Mutating an antibody Fv against a DUF1292 domain-containing protein

Target, a DUF1292 domain-containing protein from Bacillota: MEFSKVATEMNTRIENGEQETVEIELDHGEIVNCAIMIVLTVNDKDYIVLLPLDKNGQNHDGNVWFYEFIWDGSDKEPELGYISDDAEYEAVSEAFDLYLDDVEFDELVELPEEGLDGEE

Starting Fv, numbered sequentially along each chain: VH: QVQLVQSGAEMKKPGSSVKVSCKASGGSFDRYDIDWVRQAPGQGLEWMGGISTYKGKTKYAEKFQGRLTITADRATNTAYMELSSLRFEDTAIYYCARKEKDRSKLYKEQYWGQGTLVTVSS VL: DIVMTQSPLSLPVTPGEPASISCRSNQSINHPLIGYNFNWYLQRPGQSPQVLIYFVFIRAPGVPDRFSGSGSGTDFTLKISRVEAEDVGVYYCMQKVRGERTFGPGTKVDIK

A model of the two together, with the target as the first chain:
Amino acid sequence: MEFSKVATEMNTRIENGEQETVEIELDHGEIVNCAIMIVLTVNDKDYIVLLPLDKNGQNHDGNVWFYEFIWDGSDKEPELGYISDDAEYEAVSEAFDLYLDDVEFDELVELPEEGLDGEE
Amino acid sequence: QVQLVQSGAEMKKPGSSVKVSCKASGGSFDRYDIDWVRQAPGQGLEWMGGISTYKGKTKYAEKFQGRLTITADRATNTAYMELSSLRFEDTAIYYCARKEKDRSKLYKEQYWGQGTLVTVSS
Amino acid sequence: DIVMTQSPLSLPVTPGEPASISCRSNQSINHPLIGYNFNWYLQRPGQSPQVLIYFVFIRAPGVPDRFSGSGSGTDFTLKISRVEAEDVGVYYCMQKVRGERTFGPGTKVDIK
């Protein structure tokens, strides 16, 4: 799986513990704290994968949320956009499933060293 | 719903090989994972190895490396394990567990076969 | 190598009362990208195993809400808020983060 330069930068920060959560405001003002799982690159666009958390920091249904991820790599905050196109959503969902396959089937075999390919 | 049916019980002699099949009805033909897990009489569960059909990769527990082979036939939706150089302690129920891709989920839903008893005796 | 232990190994229960099963790993199983890929399984007498809980907290489809999981680091717990007769069986924890998949030894839950 290939990642853009911006996605790679954010994923490095996530792995280092520098970006762990983000709050999402829903349409009627509810604020949901979310764990940041990964930023994916699909068809030359970046997308962030979020896991909604309850008040105890837990997720109980396993559903993840996808948003378009717009960031220039600076210290300015990233922008998150809704994915309204169904085909775009399905492509991002597919990319996430492939990422999970990599993790579950030990494509990342060098823990905690982040699974460098040359060290399989 | 995915249902898994394994091949029937086997009686084997020490030093021989056994091949167990695990056929799915339903589910994806091209993107699923299979784990093989065994349970000796009166014992707990022991992971043996697995295959990712999409990645085309296998992983084996160190204990079985060299005598366990896991394959999958995507055209028939059937996975196999073959265990060679059988010993008395290989007597066990052998289970396949199939993990299905599910969209937008953190986990893959698992389905288990009915188990295949392999008895190794003289 | 990851070693998973469980406590207790045998748990006699009375229907309607709570039960708690502990699982411990000999080192942290926290994956930096996905957290804890850690499951609980139930094997009822004469049956194949089934997943109860995925990723420490997430009940598998069809699993009643009397089952709940918790934990982090090396320590994990499965709780049954009110035990029912159908909950009899052997409960296993399993980690899928470090190297080989590793099951705990099992906790046999029986009605007193």

None of these binders has been made or assayed, so every structure and binding effect is a prediction.

1. Heavy-chain S52A, in CDR-H2, scores level with the starting design, our first incumbent. Serine and alanine both rest against target F105, which suggests that this contact has no need of the hydroxyl. Nearby, heavy-chain K57 loses touch with F105, at no evident cost. The incumbent stays.

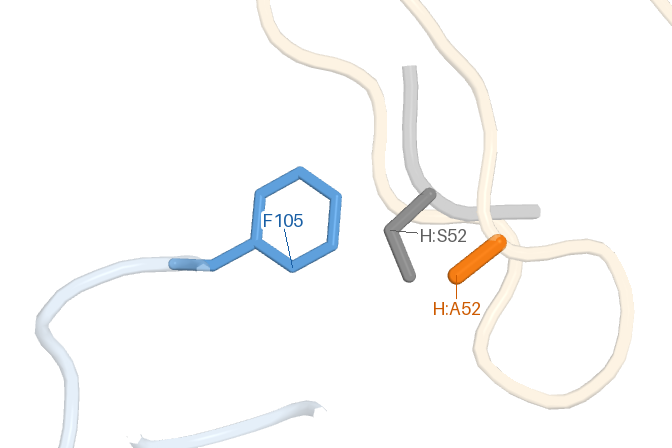
Heavy-chain S52A beside target F105, with the old side chain in gray, the new one in orange and target residues in blue. These views use one predicted model apiece and draw its polar contacts as dashes; the discussion ignores those that don't recur across predictions.

2. Light-chain L33V, in CDR-L1, is predicted to bind better. Leucine lies against target E15 and Y99. Valine keeps Y99 but trades the charged E15 for target M37 and I38, and neighboring light-chain I34 now reaches M37 too. The shorter, branched side chain probably lets the loop settle onto a hydrophobic patch that suits it better than glutamate does. This mutant becomes the incumbent.

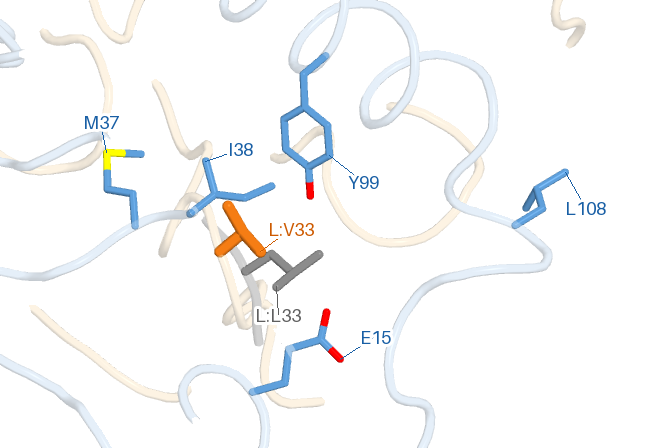
Light-chain L33V with target E15, M37, I38, Y99 and L108.

3. The heavy-chain pair I51L/K57W, in CDR-H2, is expected neither to help nor to hurt. Position 51 only grazes target F105 with either residue. K57, which in the incumbent forms a salt bridge to target D102, becomes a tryptophan lying across D102 and F105. Heavy-chain K55 also loses its bridge to D102, and light-chain R101 its hydrogen bond to the backbone of target E104. Added aromatic contact may offset the lost polar interactions. Neither mutation is kept.

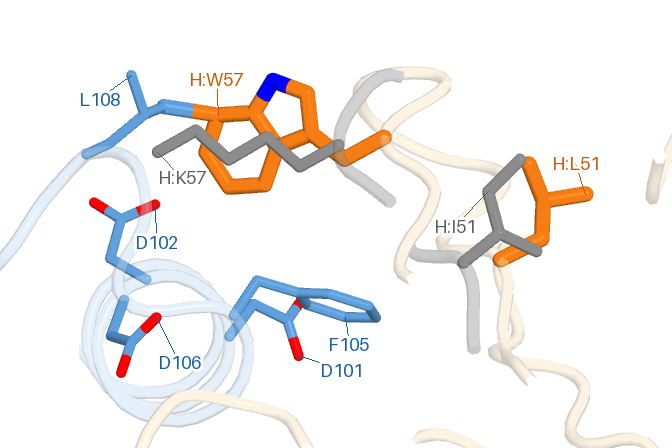
Heavy-chain I51L/K57W with target D101, D102, F105, D106 and L108.

4. Light-chain G35Q scores below the incumbent and is dropped. Neither glycine nor glutamine makes a lasting contact with the target from this CDR-L1 position, but adjacent light-chain I34 comes away from target M37. Glycine permits backbone angles that other residues resist, so a shift in the loop is possible, though the contacts do not establish the cause.

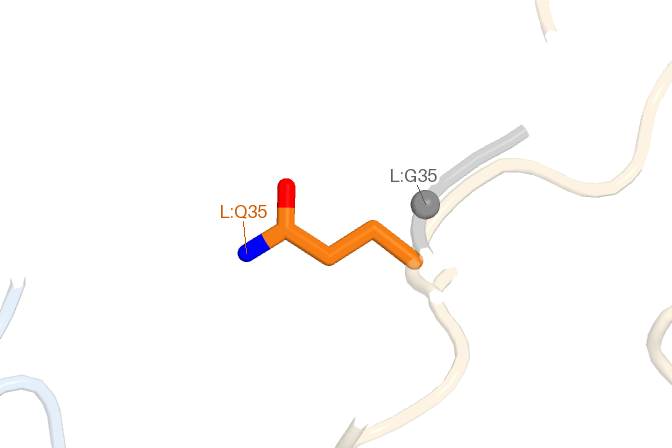
Light-chain G35Q, with no target residue near enough to be drawn.

5. Heavy-chain K105S, in CDR-H3, is expected to hurt. The long lysine runs alongside target N63 and hydrogen-bonds both to it and to the backbone of target D61. Serine reaches only the backbone of target G62. Elsewhere, heavy-chain R103 loses its salt bridge to target E90, and light-chain F57 and R101 lose backbone hydrogen bonds with target H60 and E104, respectively. Lysine's reach into this target loop seems to steady the wider interface, and it stays.

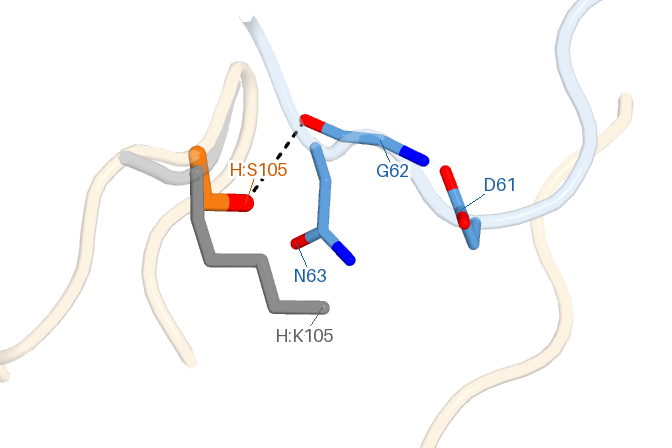
Heavy-chain K105S with target D61, G62 and N63.

6. With heavy-chain K101Y, also in CDR-H3, the Fv is predicted to bind better. The lysine lies against target D97 without forming a salt bridge. Tyrosine keeps that contact, extends to target D101 and hydrogen-bonds to it. Heavy-chain S52 also gains a hydrogen bond to D101, and heavy-chain Y54 meets target E94. Even on this acidic helix, a ring with a well-placed hydroxyl apparently offers more than an unpaired positive charge. The mutant takes over as incumbent.

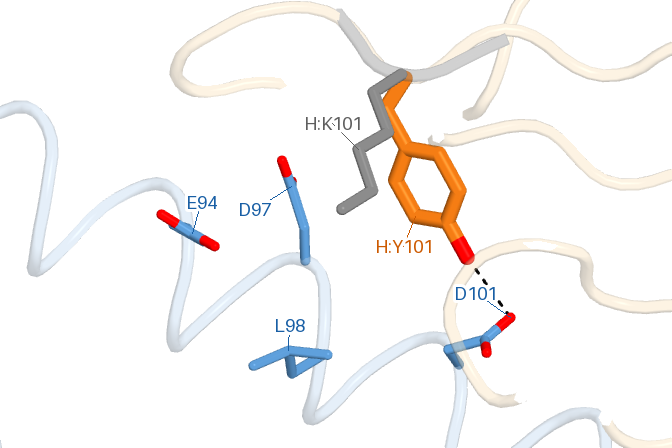
Heavy-chain K101Y with target E94, D97, L98 and D101.

7. Heavy-chain I51V scores on a par with the incumbent. Valine, like isoleucine and the leucine of mutant 3, merely brushes target F105. The exact shape of this aliphatic side chain seems to matter little to the interface, and isoleucine remains.

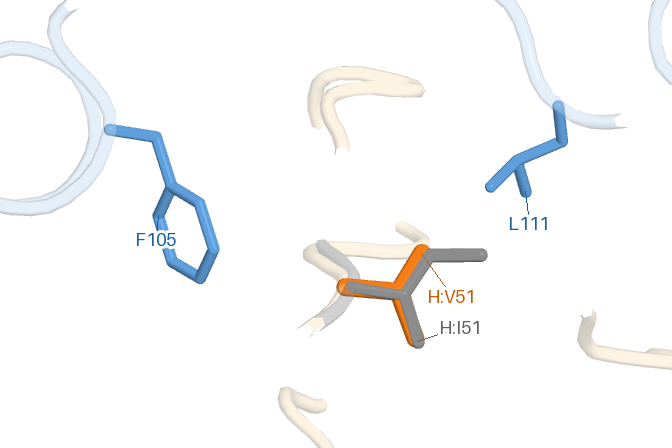
Heavy-chain I51V with target F105 and L111, the old binder laid onto the new pose.

8. Heavy-chain Y107W, in CDR-H3, is predicted to bind worse. Both rings sit against target G62, and tryptophan adds a hydrogen bond to the backbone of target D61. However, heavy-chain K105 loses its own bond to that backbone, heavy-chain K108 loses its salt bridge to target D101, and light-chain F57 loses its backbone bond with target H60. The larger ring probably makes its new bond by displacing its neighbors. Tyrosine is retained.

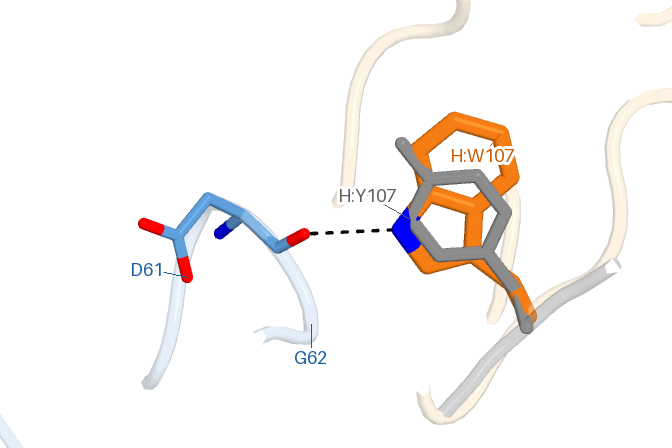
Heavy-chain Y107W with target D61 and G62.

9. The heavy-chain double mutant K99L/S104G, in CDR-H3, scores above the incumbent. Leucine gives up the lysine's salt bridge to target E104 and finds no regular target partner. Glycine gives up the serine's hydrogen bond to target Y89 but preserves the backbone hydrogen bonds with target V64 and S93. Meanwhile, heavy-chain R103 gains a salt bridge to target D86. The loop may seat more comfortably, although the contacts explain the gain only in part and neither mutation is tried alone. Both pass into the new incumbent.

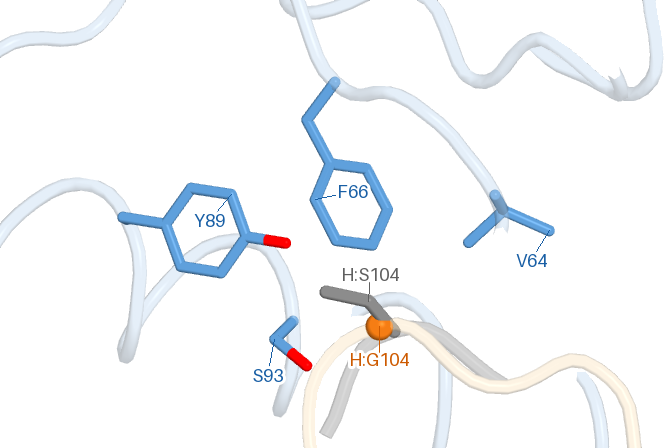
Heavy-chain S104G with target V64, F66, Y89 and S93.

10. Heavy-chain S28K, in CDR-H1, leaves predicted binding about where it was. Neither residue engages the target consistently, and a new hydrogen bond from heavy-chain K59 to the backbone of target E104 brings no clear benefit. Positive charge without a partner seems to do little, even against so acidic a protein. The incumbent stands.

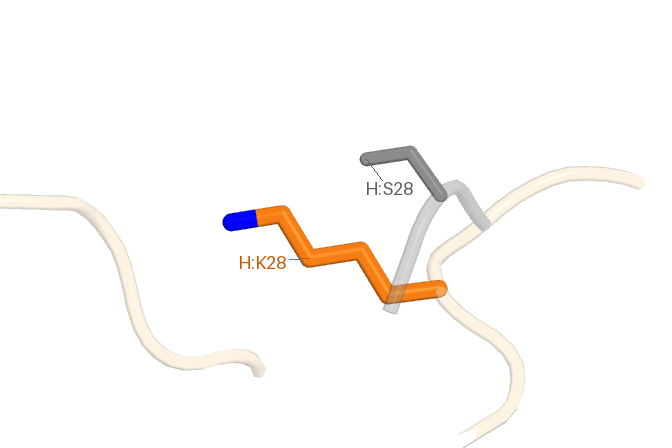
Heavy-chain S28K, with no target residue within drawing range.

11. Heavy-chain D33R/T58I ties with the incumbent. The CDR-H1 aspartate sits near the like charges of target D101 and E104, whereas arginine forms salt bridges to both and keeps the contact with target F105. In CDR-H2, position 58 only skims F105 either way. Light-chain I34 picks up target L100, but heavy-chain K108 loses its bridge to E104. Arginine may partly be taking over an acid that already had a partner, which would limit the value of reversing the charge. The pair is set aside.

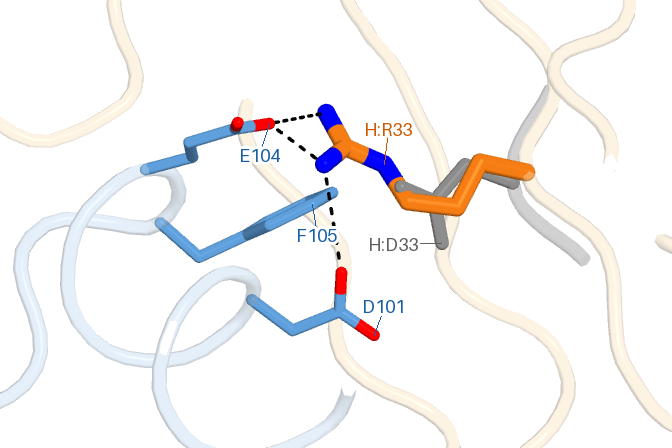
Heavy-chain D33R with target D101, E104 and F105.

12. Light-chain G35Q, repeated on the present incumbent, is expected to make little difference. As in mutant 4, position 35 stays clear of the target and light-chain I34 loses target M37. That loss alone therefore cannot account for the earlier penalty, which may depend on the CDR-H3 residues changed since. Glycine is kept.

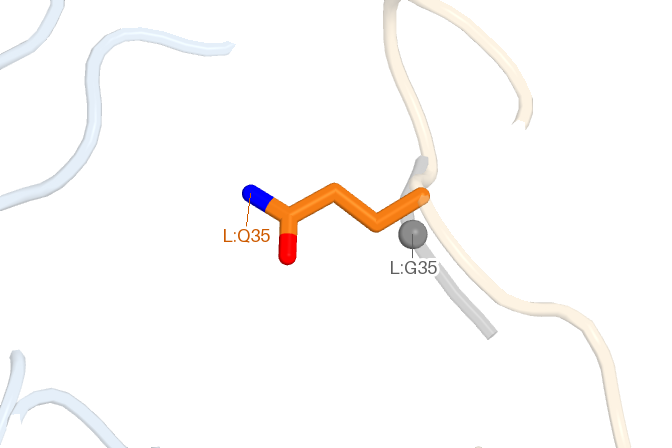
Light-chain G35Q, with no target residue close enough to appear.

13. Light-chain V33I scores about the same as the incumbent. Valine here touches target M37 and Y99, while isoleucine touches M37 and I38. Both branch at the beta carbon and both reach M37, unlike the original leucine, so branching close to the backbone may be what suits this patch. Valine stays.

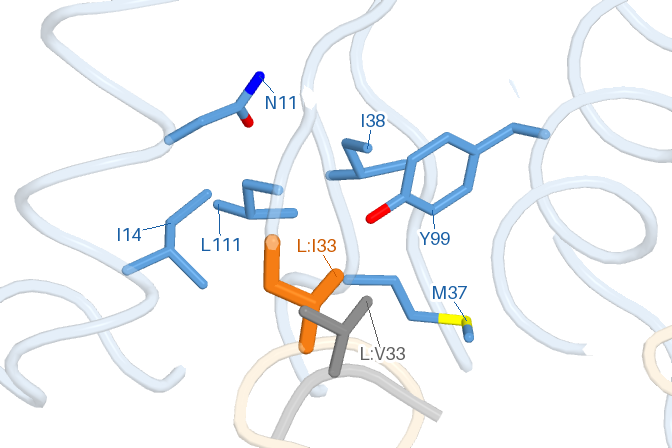
Light-chain V33I with target N11, I14, M37, I38, Y99 and L111.

14. No change in binding is predicted for light-chain R59N. This CDR-L2 position has no persistent target contact with either side chain, so removing the charge breaks no interface salt bridge. The mutation is not adopted.

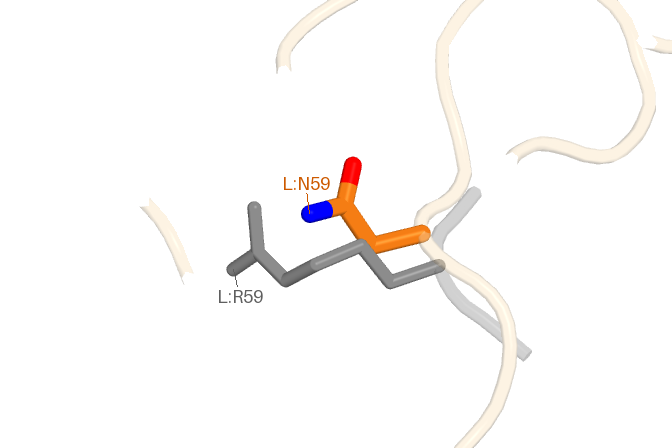
Light-chain R59N, with no target residue near enough to show.

15. Light-chain F57S, in CDR-L2, is predicted to bind about as well as the incumbent. Phenylalanine leans on target Q58 and H60, while serine instead hydrogen-bonds to the backbone of target N59. Heavy-chain K59 gains a bond to the backbone of target E104, and light-chain V33 loses target M37. This polar stretch of target loop seems to accept a hydrogen bond in place of a ring. The incumbent is unchanged.

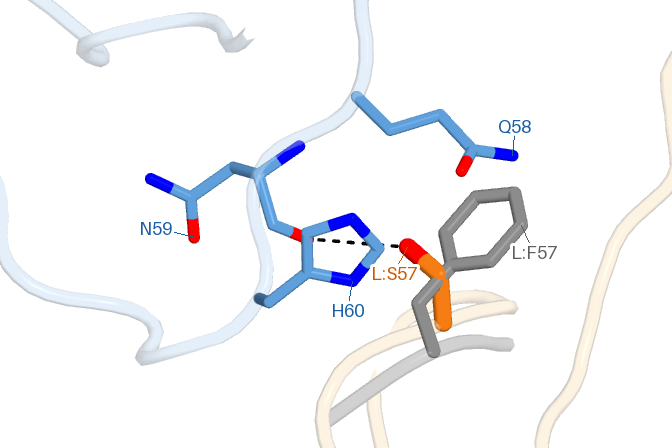
Light-chain F57S with target Q58, N59 and H60.

16. Light-chain S28M/F57N also scores alongside the incumbent. Position 28, in CDR-L1, stays out of regular contact. Asparagine replaces the ring's contacts with hydrogen bonds to target H60 and the backbone of target N59, and light-chain I34 gains target L100. As with serine, polar bonds at position 57 appear to be an even trade. Neither mutation goes forward.

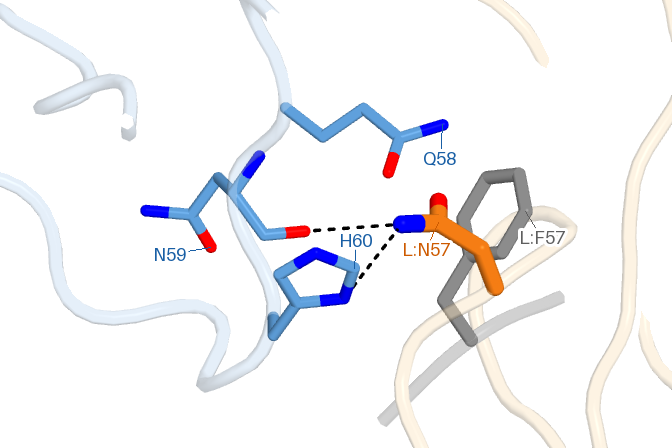
Light-chain F57N with target Q58, N59 and H60.

17. Heavy-chain R103L, in CDR-H3, is expected to be neutral. Arginine forms salt bridges to target D86 and E90 and lies along target Y89 and E90. Leucine retains only the touch on E90, while light-chain I34 gains target L100. The bridges may be worth little once the cost of stripping water from their charges is paid, which cautions against crediting mutant 9 to the D86 bridge. Arginine remains.

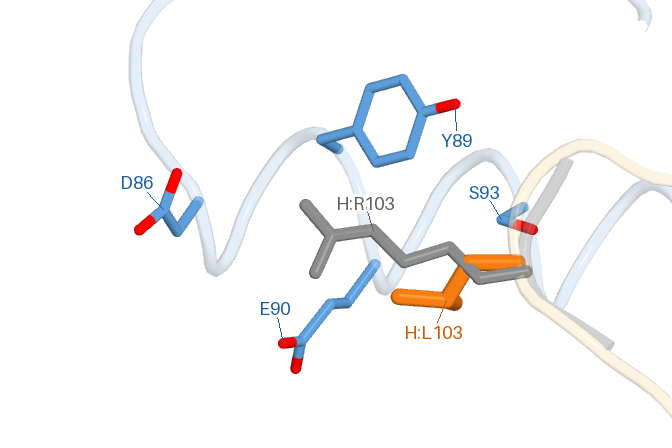
Heavy-chain R103L with target D86, Y89, E90 and S93.

The best design overall is mutant 9, which carries light-chain L33V and heavy-chain K99L/K101Y/S104G. It is predicted to bind far better than the starting Fv, and its interface is modelled with confidence.

Final sequence: VH: QVQLVQSGAEMKKPGSSVKVSCKASGGSFDRYDIDWVRQAPGQGLEWMGGISTYKGKTKYAEKFQGRLTITADRATNTAYMELSSLRFEDTAIYYCARLEYDRGKLYKEQYWGQGTLVTVSS VL: DIVMTQSPLSLPVTPGEPASISCRSNQSINHPVIGYNFNWYLQRPGQSPQVLIYFVFIRAPGVPDRFSGSGSGTDFTLKISRVEAEDVGVYYCMQKVRGERTFGPGTKVDIK

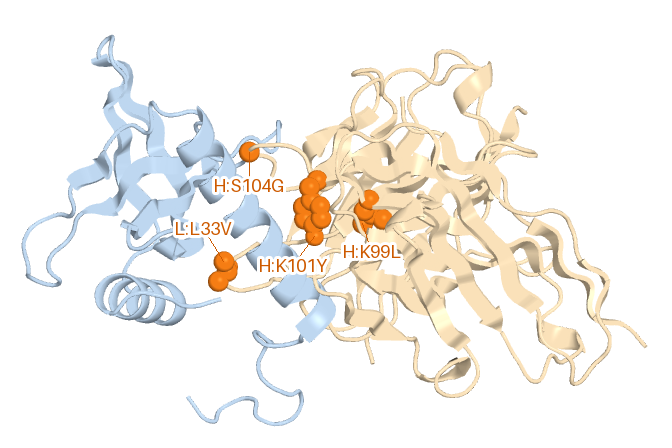
The final complex, with the target in pale blue, the binder in pale orange and the side chains that differ from the start as orange spheres.

Against this target, the predictions favor a CDR-H3 that fits closely between the loop around target G62 and the acidic helical stretch from D86 to D106. Heavy-chain G104 and L106 bond backbone to backbone with target V64 and G62, and the L106 side chain meets target M37 and L51. Heavy-chain 105 prefers a long lysine reaching target D61 and N63, heavy-chain 107 prefers tyrosine to tryptophan, and heavy-chain 101 does better with a tyrosine bonded to target D101 than with lysine. Glycine at heavy-chain 104 and leucine at 99 are supported only as a pair.

On the light chain, the predictions favor valine or isoleucine at 33, facing the hydrophobic patch around target M37. Light-chain 57 accepts either an aromatic ring or a small polar side chain. Heavy-chain Y54 covers target L98, and a small residue at heavy-chain 52 lies against target F105.

Basic residues meet the target's acids throughout the final model: heavy-chain R31, K55, K57 and K59 pair with target E94, D102, D106 and E107, respectively, while heavy-chain K108 and light-chain K96 and R101 share target E104. Yet the mutants that add positive charge bring no predicted gain, and some salt bridges can go without penalty. The predictions argue against shortening heavy-chain K105, enlarging heavy-chain Y107, or expecting gains from positions that miss the target, and they give no reason to replace light-chain G35.